# Minibinder design against an ATP-cone domain-containing protein

The target is an ATP-cone domain-containing protein from the Microgenomates group.

Target sequence: MYKVQKKDGTQEDFDPNKILSGVKKAGGSEEDAQKVLSEIQAWLPTAAQNNVVKALDIRTKGLEVLEQVSPEVFTKFKSYEKPPTS

Starting binder: MDEFEKLIRRAVEKYERSGSESIREAAEILKEVLREGDERSRRRRIREVIERGENVRAGMFIVLFLGVEDPEVYELAEKYPSYKFALRPFNF

Predicted starting complex, target first:
Amino acid sequence: MYKVQKKDGTQEDFDPNKILSGVKKAGGSEEDAQKVLSEIQAWLPTAAQNNVVKALDIRTKGLEVLEQVSPEVFTKFKSYEKPPTS
Amino acid sequence: MDEFEKLIRRAVEKYERSGSESIREAAEILKEVLREGDERSRRRRIREVIERGENVRAGMFIVLFLGVEDPEVYELAEKYPSYKFALRPFNF
């Protein structure tokens, strides 16, 4: 039910699946994706005004949540992870 | 004055008050980006920060606050799993 106020002034629906698929497409587990989503959803009521949250606030909070859920992302730079050779 | 500059200044104020040395370092990198004299120099510095992984938090901030709206930064960030972790889930 939340709306996201984007930088260009338009709004889009807050889509939990964007968060879930985004974490998994970046190489995270389903468990990590659910943890990230849970933390963002718990935070949304504190950040929203009339069920509208700023995209920039989501981005800021997202960095905090990601550090809590997957701190190794912040401690070791990964350019491209090589898959195992067959 | 560019809206991007306002966003960076706001972030720097928050980050430089952090108890974390890594977060304070990110603030210094972002201030350096602001000090570039023109758009081309700024973009060159941004590319260096991202490609070298100088400070992952600074890179993630740049990717999230520029890369969502800037195709060059978006495509660059997509090459790196560390930045993709910030970009993909929070691309609002």

All structures here, and all verdicts on whether a swap strengthens, weakens or maintains binding, come from computation rather than measurement.

## The binder's C-terminal helix and tail

Tyr83Phe removes the hydroxyl from a binder ring that rests against target Phe77. The mutant ranks far lower than the starting design, which remains the working design. No reliable bound arrangement emerges, so the hydroxyl appears to matter, though the contacts do not show why.

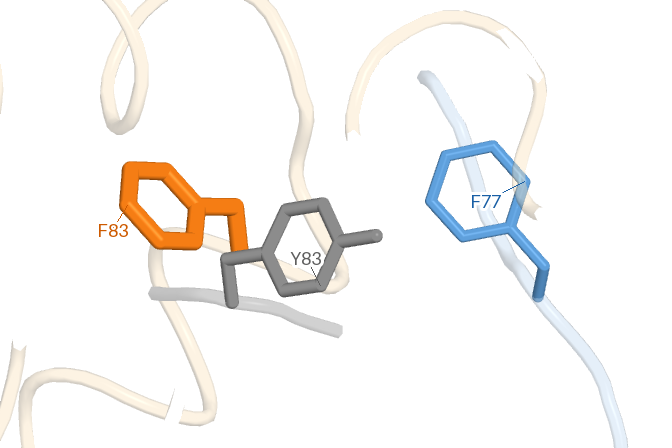
Tyr83Phe overlaid on the earlier pose beside target Phe77, with the old side chain gray, the new one orange and the target residue blue. Only one of the repeated predictions is pictured each time, with dashes for its possible hydrogen bonds; some don't hold up in repeat predictions, and the text doesn't count them.

Asp38Ser/Phe85Leu/Pro89Ile alters a loop residue with no lasting target contact and two helix residues. Phe85 lies against target Ala26, Gly27, Gly28, Leu66 and Val73, and Pro89 against target Ile19, Gly22 and Val23. The result is a predicted gain, and this mutant becomes the working design.

Leu85 keeps only target Ala26, while Ile89 touches target Gly22 and makes a backbone hydrogen bond to target Arg59. The binder shifts, pairing its Lys14 with target Asp57 and its Ser22 with target Glu67, while its Leu7 leaves target Leu56. This reseating may explain the gain, but no single swap can take the credit.

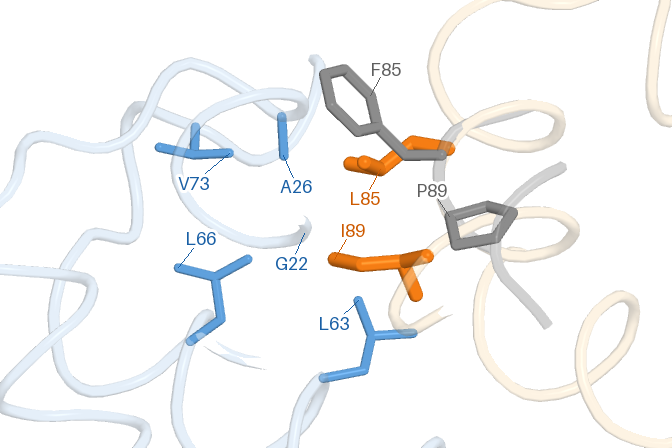
Phe85Leu and Pro89Ile near target Gly22, Ala26 and Leu66, with the old binder overlaid on the new pose.

Ala86Lys puts a long, charged side chain where alanine grazes target Arg59 and Leu63. The predicted effect is strongly negative. The model finds no convincing pose, perhaps because lysine needs more room and water than this spot offers.

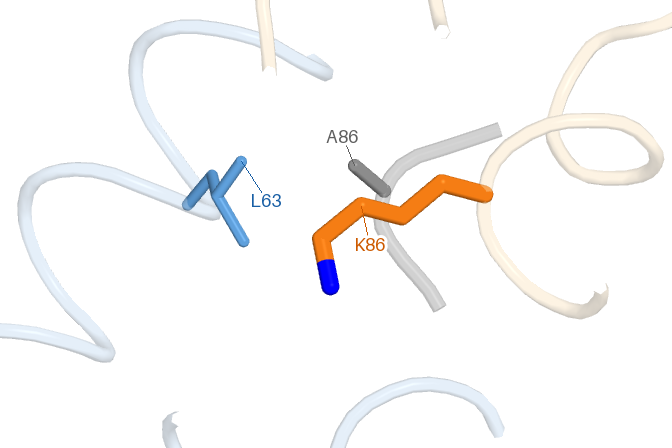
Ala86Lys overlaid on the earlier pose beside target Leu63.

In Phe61Ser/Ser82Arg/Phe92Trp, the outgoing Phe61 covers target Thr60, Leu63 and Glu64, and Ser82 has no stable partner. The terminal Phe92 nestles among target Val4, Phe14, Lys18, Ile19, Ala55 and Ile58. This mutant is far inferior by the score. Arg82 forms a salt bridge with target Glu81 and Trp92 a hydrogen bond with target Glu12, but Ser61 hardly reaches the target. Lost packing at 61 or added bulk at the other sites could outweigh the new polar contacts.

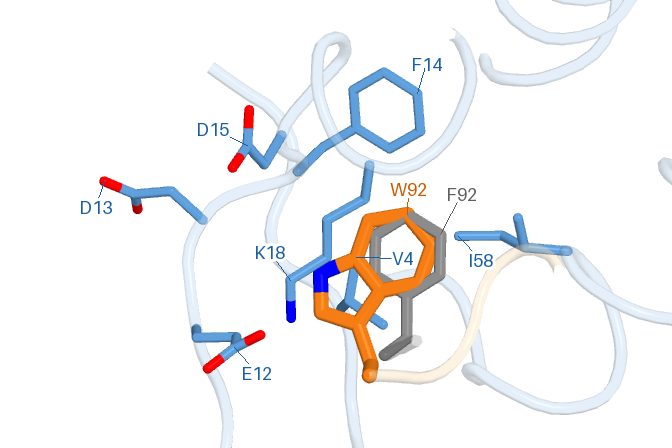
Phe92Trp among target Val4, Glu12, Phe14, Lys18 and Ile58.

Gly53Tyr/Glu69Asp/Phe90Ile changes two residues that brush target Tyr80 and Lys7, respectively, and a tail ring seated against target Ile19, Gly22, Val23, Arg59 and Gly62. It brings a large predicted loss. The binder cannot be placed reliably. Isoleucine may fit the glycine-lined surface less well than a flat ring, though the other swaps could contribute.

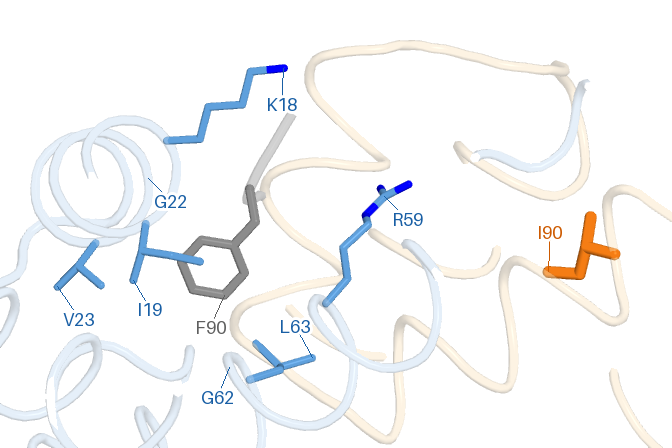
Phe90Ile overlaid on the earlier pose among target Ile19, Gly22, Val23, Arg59 and Gly62.

## Around the target's C-terminal loop and Arg59

Lys79Asp reverses the charge of a binder helix residue that only skims target Lys82. The ranking is essentially unchanged, and the working design keeps lysine. Asp79 finds no regular partner, although binder Ser82 gains a hydrogen bond to the backbone of target Lys78. Position 79 is probably too peripheral for its charge to count.

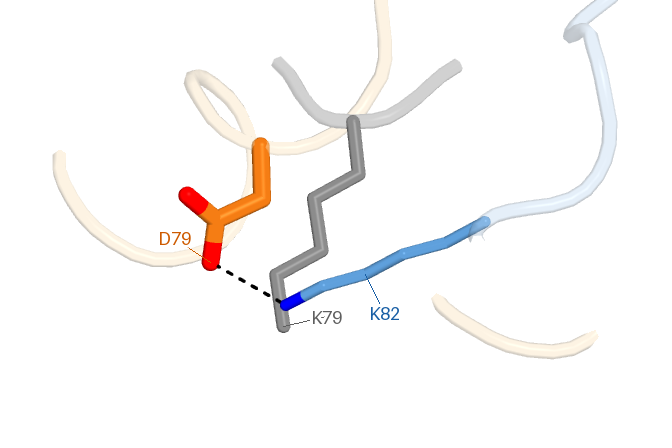
Lys79Asp beside target Lys82.

Arg52Pro/Leu87Val/Phe90Val replaces an arginine lightly touching target Tyr80, a leucine with a backbone hydrogen bond to target Arg59, and the ring over target Gly22 and Gly62. It is predicted to destabilize the complex greatly. Pro52 and Val87 hold no contacts, Val90 just reaches Arg59, and binder Ile89 and Asn91 lose their backbone hydrogen bonds. A smaller anchor at 90 may loosen the tail, but its effect is not isolated.

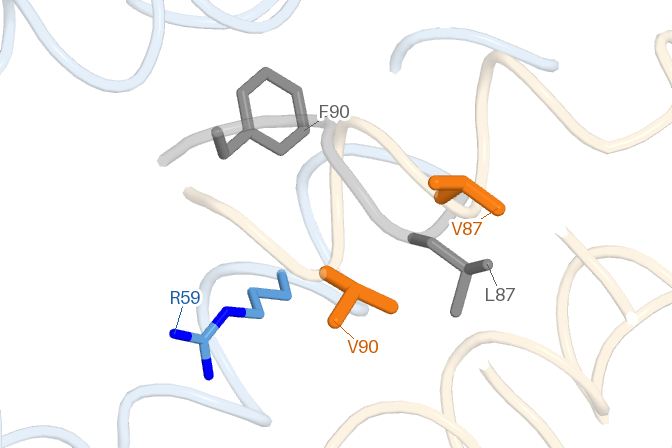
Phe90Val and Leu87Val near target Arg59, with the old binder overlaid on the new pose.

Ser82Arg, now alone, enlarges a residue early in the binder's last helix that has no persistent target contact. The mutant ranks far lower. It yields no dependable pose, suggesting that the site needs a small residue, or that serine helps shape the start of the helix.

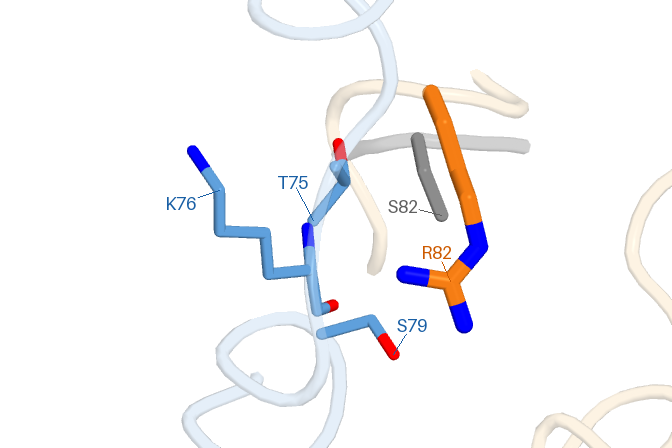
Ser82Arg overlaid on the earlier pose near target Thr75, Lys76 and Ser79.

Ile89Glu introduces an acid where isoleucine lies on target Gly22 and makes a backbone hydrogen bond to target Arg59. The predicted loss is large. The binding mode becomes uncertain, plausibly because a carboxylate is costly to bury against this largely nonpolar patch.

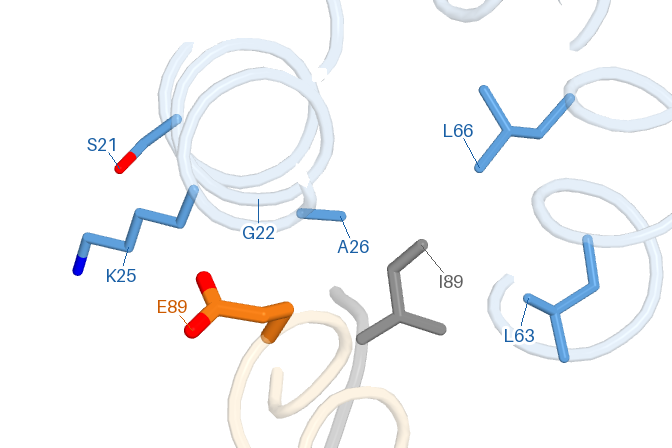
Ile89Glu near target Gly22, Lys25, Ala26 and Leu66.

Ser82Arg/Ala86Phe/Leu87Arg changes the unengaged serine, the alanine close to target Leu63 and the leucine bonded to target Arg59. By the score, it is far inferior. Arg82 pairs with target Glu81, Phe86 meets target Leu63, Phe74 and Phe77, and Arg87 retains the backbone bond. However, binder Leu85 leaves target Ala26 and binder Ile89 loses its bond to Arg59, so the added bulk may displace the helix.

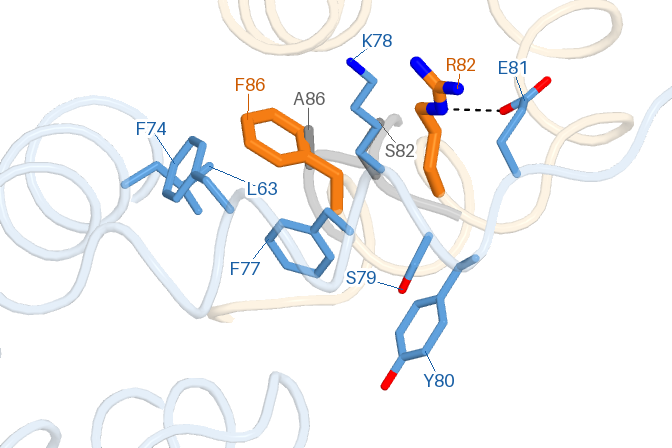
Ser82Arg and Ala86Phe with target Leu63, Phe74, Phe77 and Glu81.

Ser82Gln gives the same unengaged position a longer, neutral side chain. Its predicted effect is strongly negative. No trustworthy pose results, and since glutamine and arginine fare alike, size or the loss of serine's hydroxyl is a likelier cause than charge.

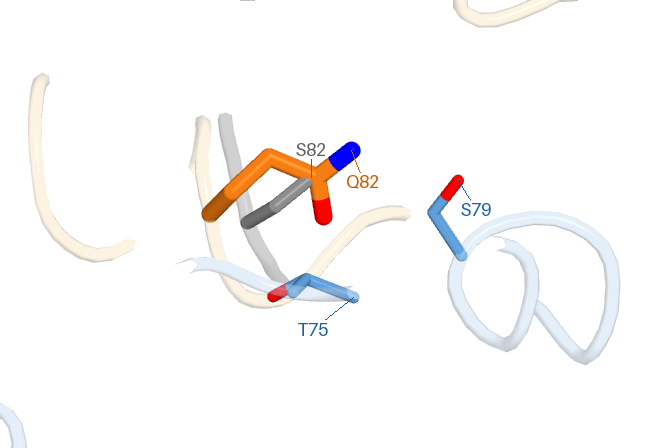
Ser82Gln overlaid on the earlier pose near target Thr75 and Ser79.

## The target's helical face and the pocket beside it

Glu54Ala/Met60Val/Leu87Gly shortens three binder residues. Glu54 sits in a loop without a steady partner, Met60 reaches from a helix to target Leu63 and Phe74, and Leu87 bonds to target Arg59. The mutant ranks far below the working design. Gly87 keeps the backbone bond, but Val60 only grazes target Phe74 and Phe77. Valine's shorter reach and glycine's flexibility within a helix are both plausible costs.

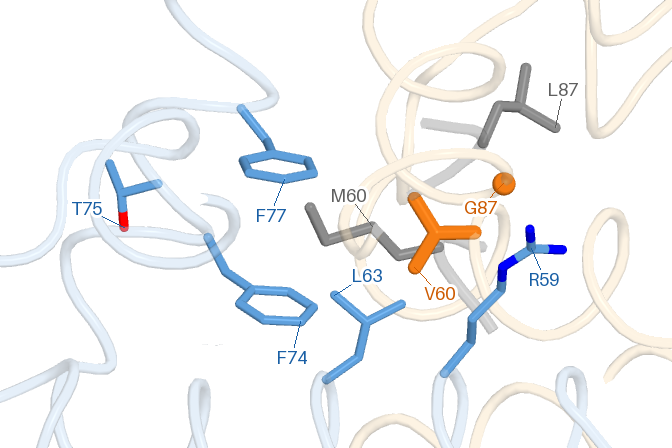
Met60Val and Leu87Gly with target Arg59, Leu63, Phe74 and Phe77.

Ala86Trp places the largest side chain where alanine skims target Arg59 and Leu63. The swap is predicted to destabilize the complex severely. Trp86 does reach target Ala26, Leu66, Val73, Phe74 and Phe77, but the binder moves, and its Lys14 and Ser22 lose target Asp57 and Glu67. Together with the lysine and phenylalanine mutants, this suggests that bulk at 86 disturbs the overall fit even when it adds local contacts.

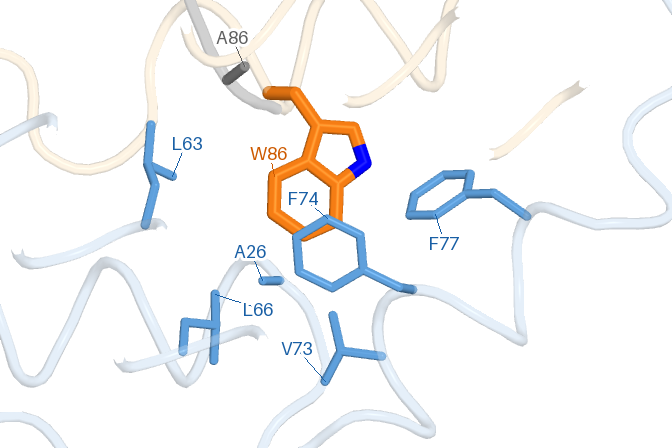
Ala86Trp among target Ala26, Leu66, Val73, Phe74 and Phe77.

In Ser18Asn/Ile23Lys/Leu87Arg, the loop residue Ser18 brushes target Glu64, the helix residue Ile23 rests on it, and Leu87 bonds to target Arg59. A large predicted loss follows. Asn18 disengages and Lys23 forms a salt bridge with Glu64. Arg87 keeps its backbone bond but brings positive charge near Arg59, which loses its bond to binder Ile89. Repulsion may contribute, as may the removal of two hydrophobic side chains.

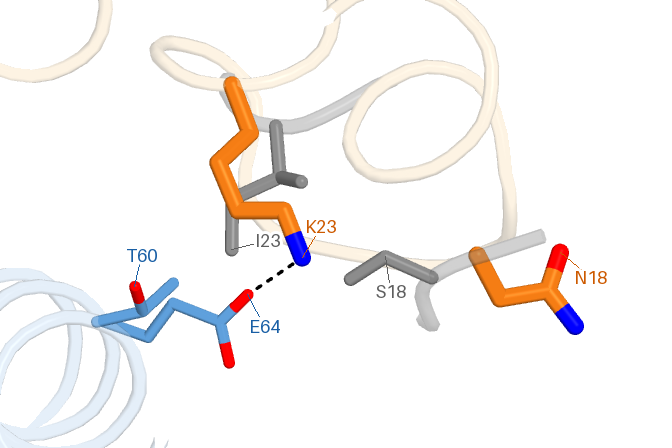
Ile23Lys and Ser18Asn near target Thr60 and Glu64.

Arg88Asp reverses the charge of a residue in the binder's last helix that makes glancing contact with target Arg59. The mutant is superior by the score and becomes the working design. Asp88 has no lasting target contact, and a backbone hydrogen bond to Arg59 passes from binder Ile89 to Phe90. With no new salt bridge, relief of repulsion near Arg59 is a reasonable explanation.

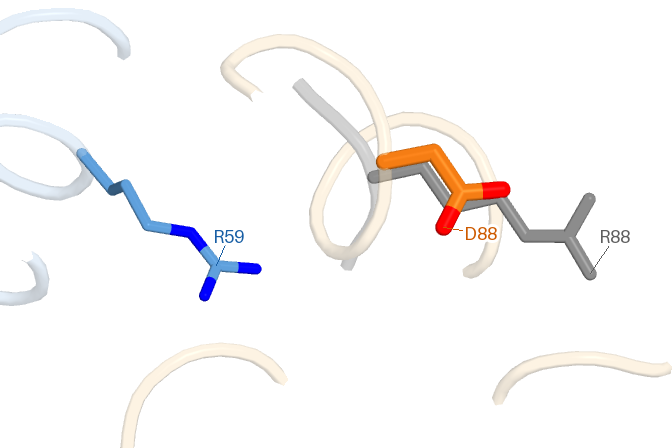
Arg88Asp beside target Arg59.

Arg57Gly/Pro81Ala/Leu87Arg removes a helix arginine that pairs with target Glu67 and leans on target Phe74. It also replaces a proline grazing target Glu81 and the leucine bonded to target Arg59. The mutant ranks far lower. Ala81 settles against Glu81 and Arg87 keeps the backbone bond, but Gly57 loses both partners, and binder Met60 leaves target Leu63. The missing salt bridge is a likely cost, although Leu87Arg may share the blame.

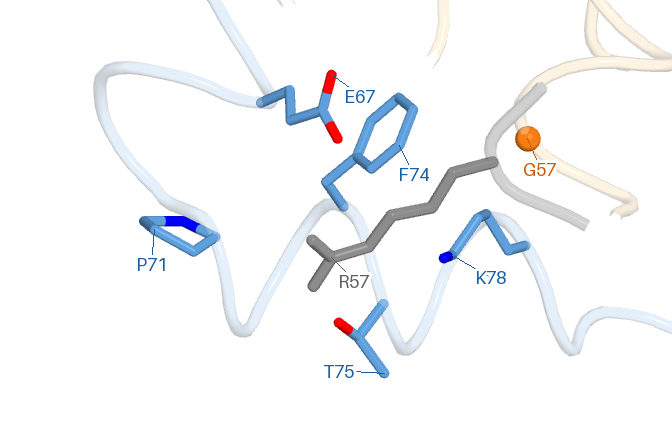
Arg57Gly with target Glu67, Phe74 and Lys78.

Tyr15Phe/Phe61Tyr/Phe92Tyr removes one hydroxyl and adds two. Tyr15 touches target Thr60, Phe61 covers target Thr60, Leu63 and Glu64, and Phe92 fills the pocket around target Phe14 and Ile19. The predicted effect is negative. Phe15 loosens from Thr60, while Tyr61 hydrogen bonds to target Glu67 and the Leu63 backbone. Tyr92 bonds to the backbone of target Asp15 but gives up Phe14, Ile19 and Ala55. The new polar bonds may not repay the lost packing.

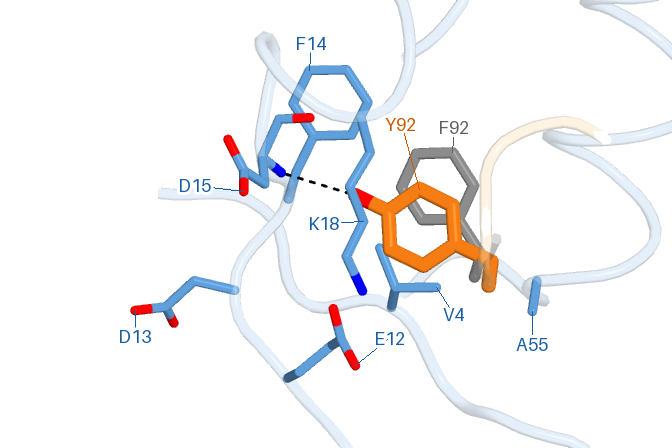
Phe92Tyr among target Val4, Glu12, Phe14, Asp15 and Lys18.

## The whole interface

The best design carries Asp38Ser/Phe85Leu/Arg88Asp/Pro89Ile. It ranks far higher than the start, and its interface is predicted with confidence.

Final binder: MDEFEKLIRRAVEKYERSGSESIREAAEILKEVLREGSERSRRRRIREVIERGENVRAGMFIVLFLGVEDPEVYELAEKYPSYKLALDIFNF

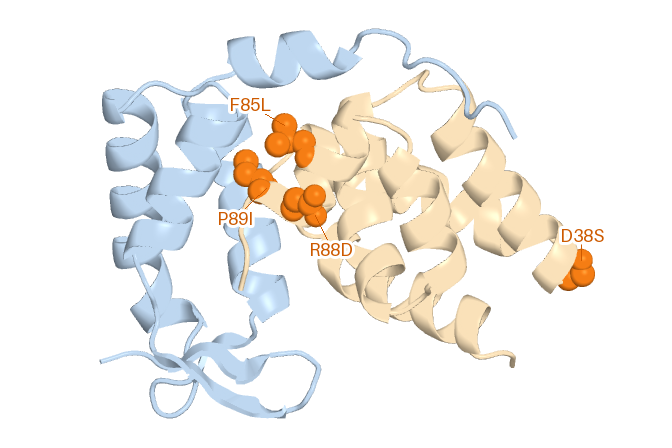
The final complex, with the target pale blue, the binder pale orange and the side chains that differ from the start as orange spheres.

The predictions favor a tail with two nonpolar aromatic anchors: Phe90 over target Gly22 and Gly62, and Phe92 in the pocket lined by target Val4, Phe14, Ile19 and Ile58. Backbone hydrogen bonds tie binder Leu87 and Phe90 to target Arg59, and binder Asn91 to target Lys18. Aliphatic Leu85 and Ile89, introduced together, cover target Ala26.

On the helical face, the favored binder sets hydrophobic Met60 and Phe61 against target Leu63, with salt bridges from its Lys14, Arg57 and Glu69 to target Asp57, Glu67 and Lys7, respectively. Support for these comes from modelled contacts and combined swaps.

Single swaps give clearer predicted preferences: serine at 82, tyrosine at 83, alanine at 86, aspartate over arginine at 88, and isoleucine over glutamate at 89. The predictions argue against bulk at 82 or 86, positive charge near target Arg59, and trading established hydrophobic packing for extra polar contacts.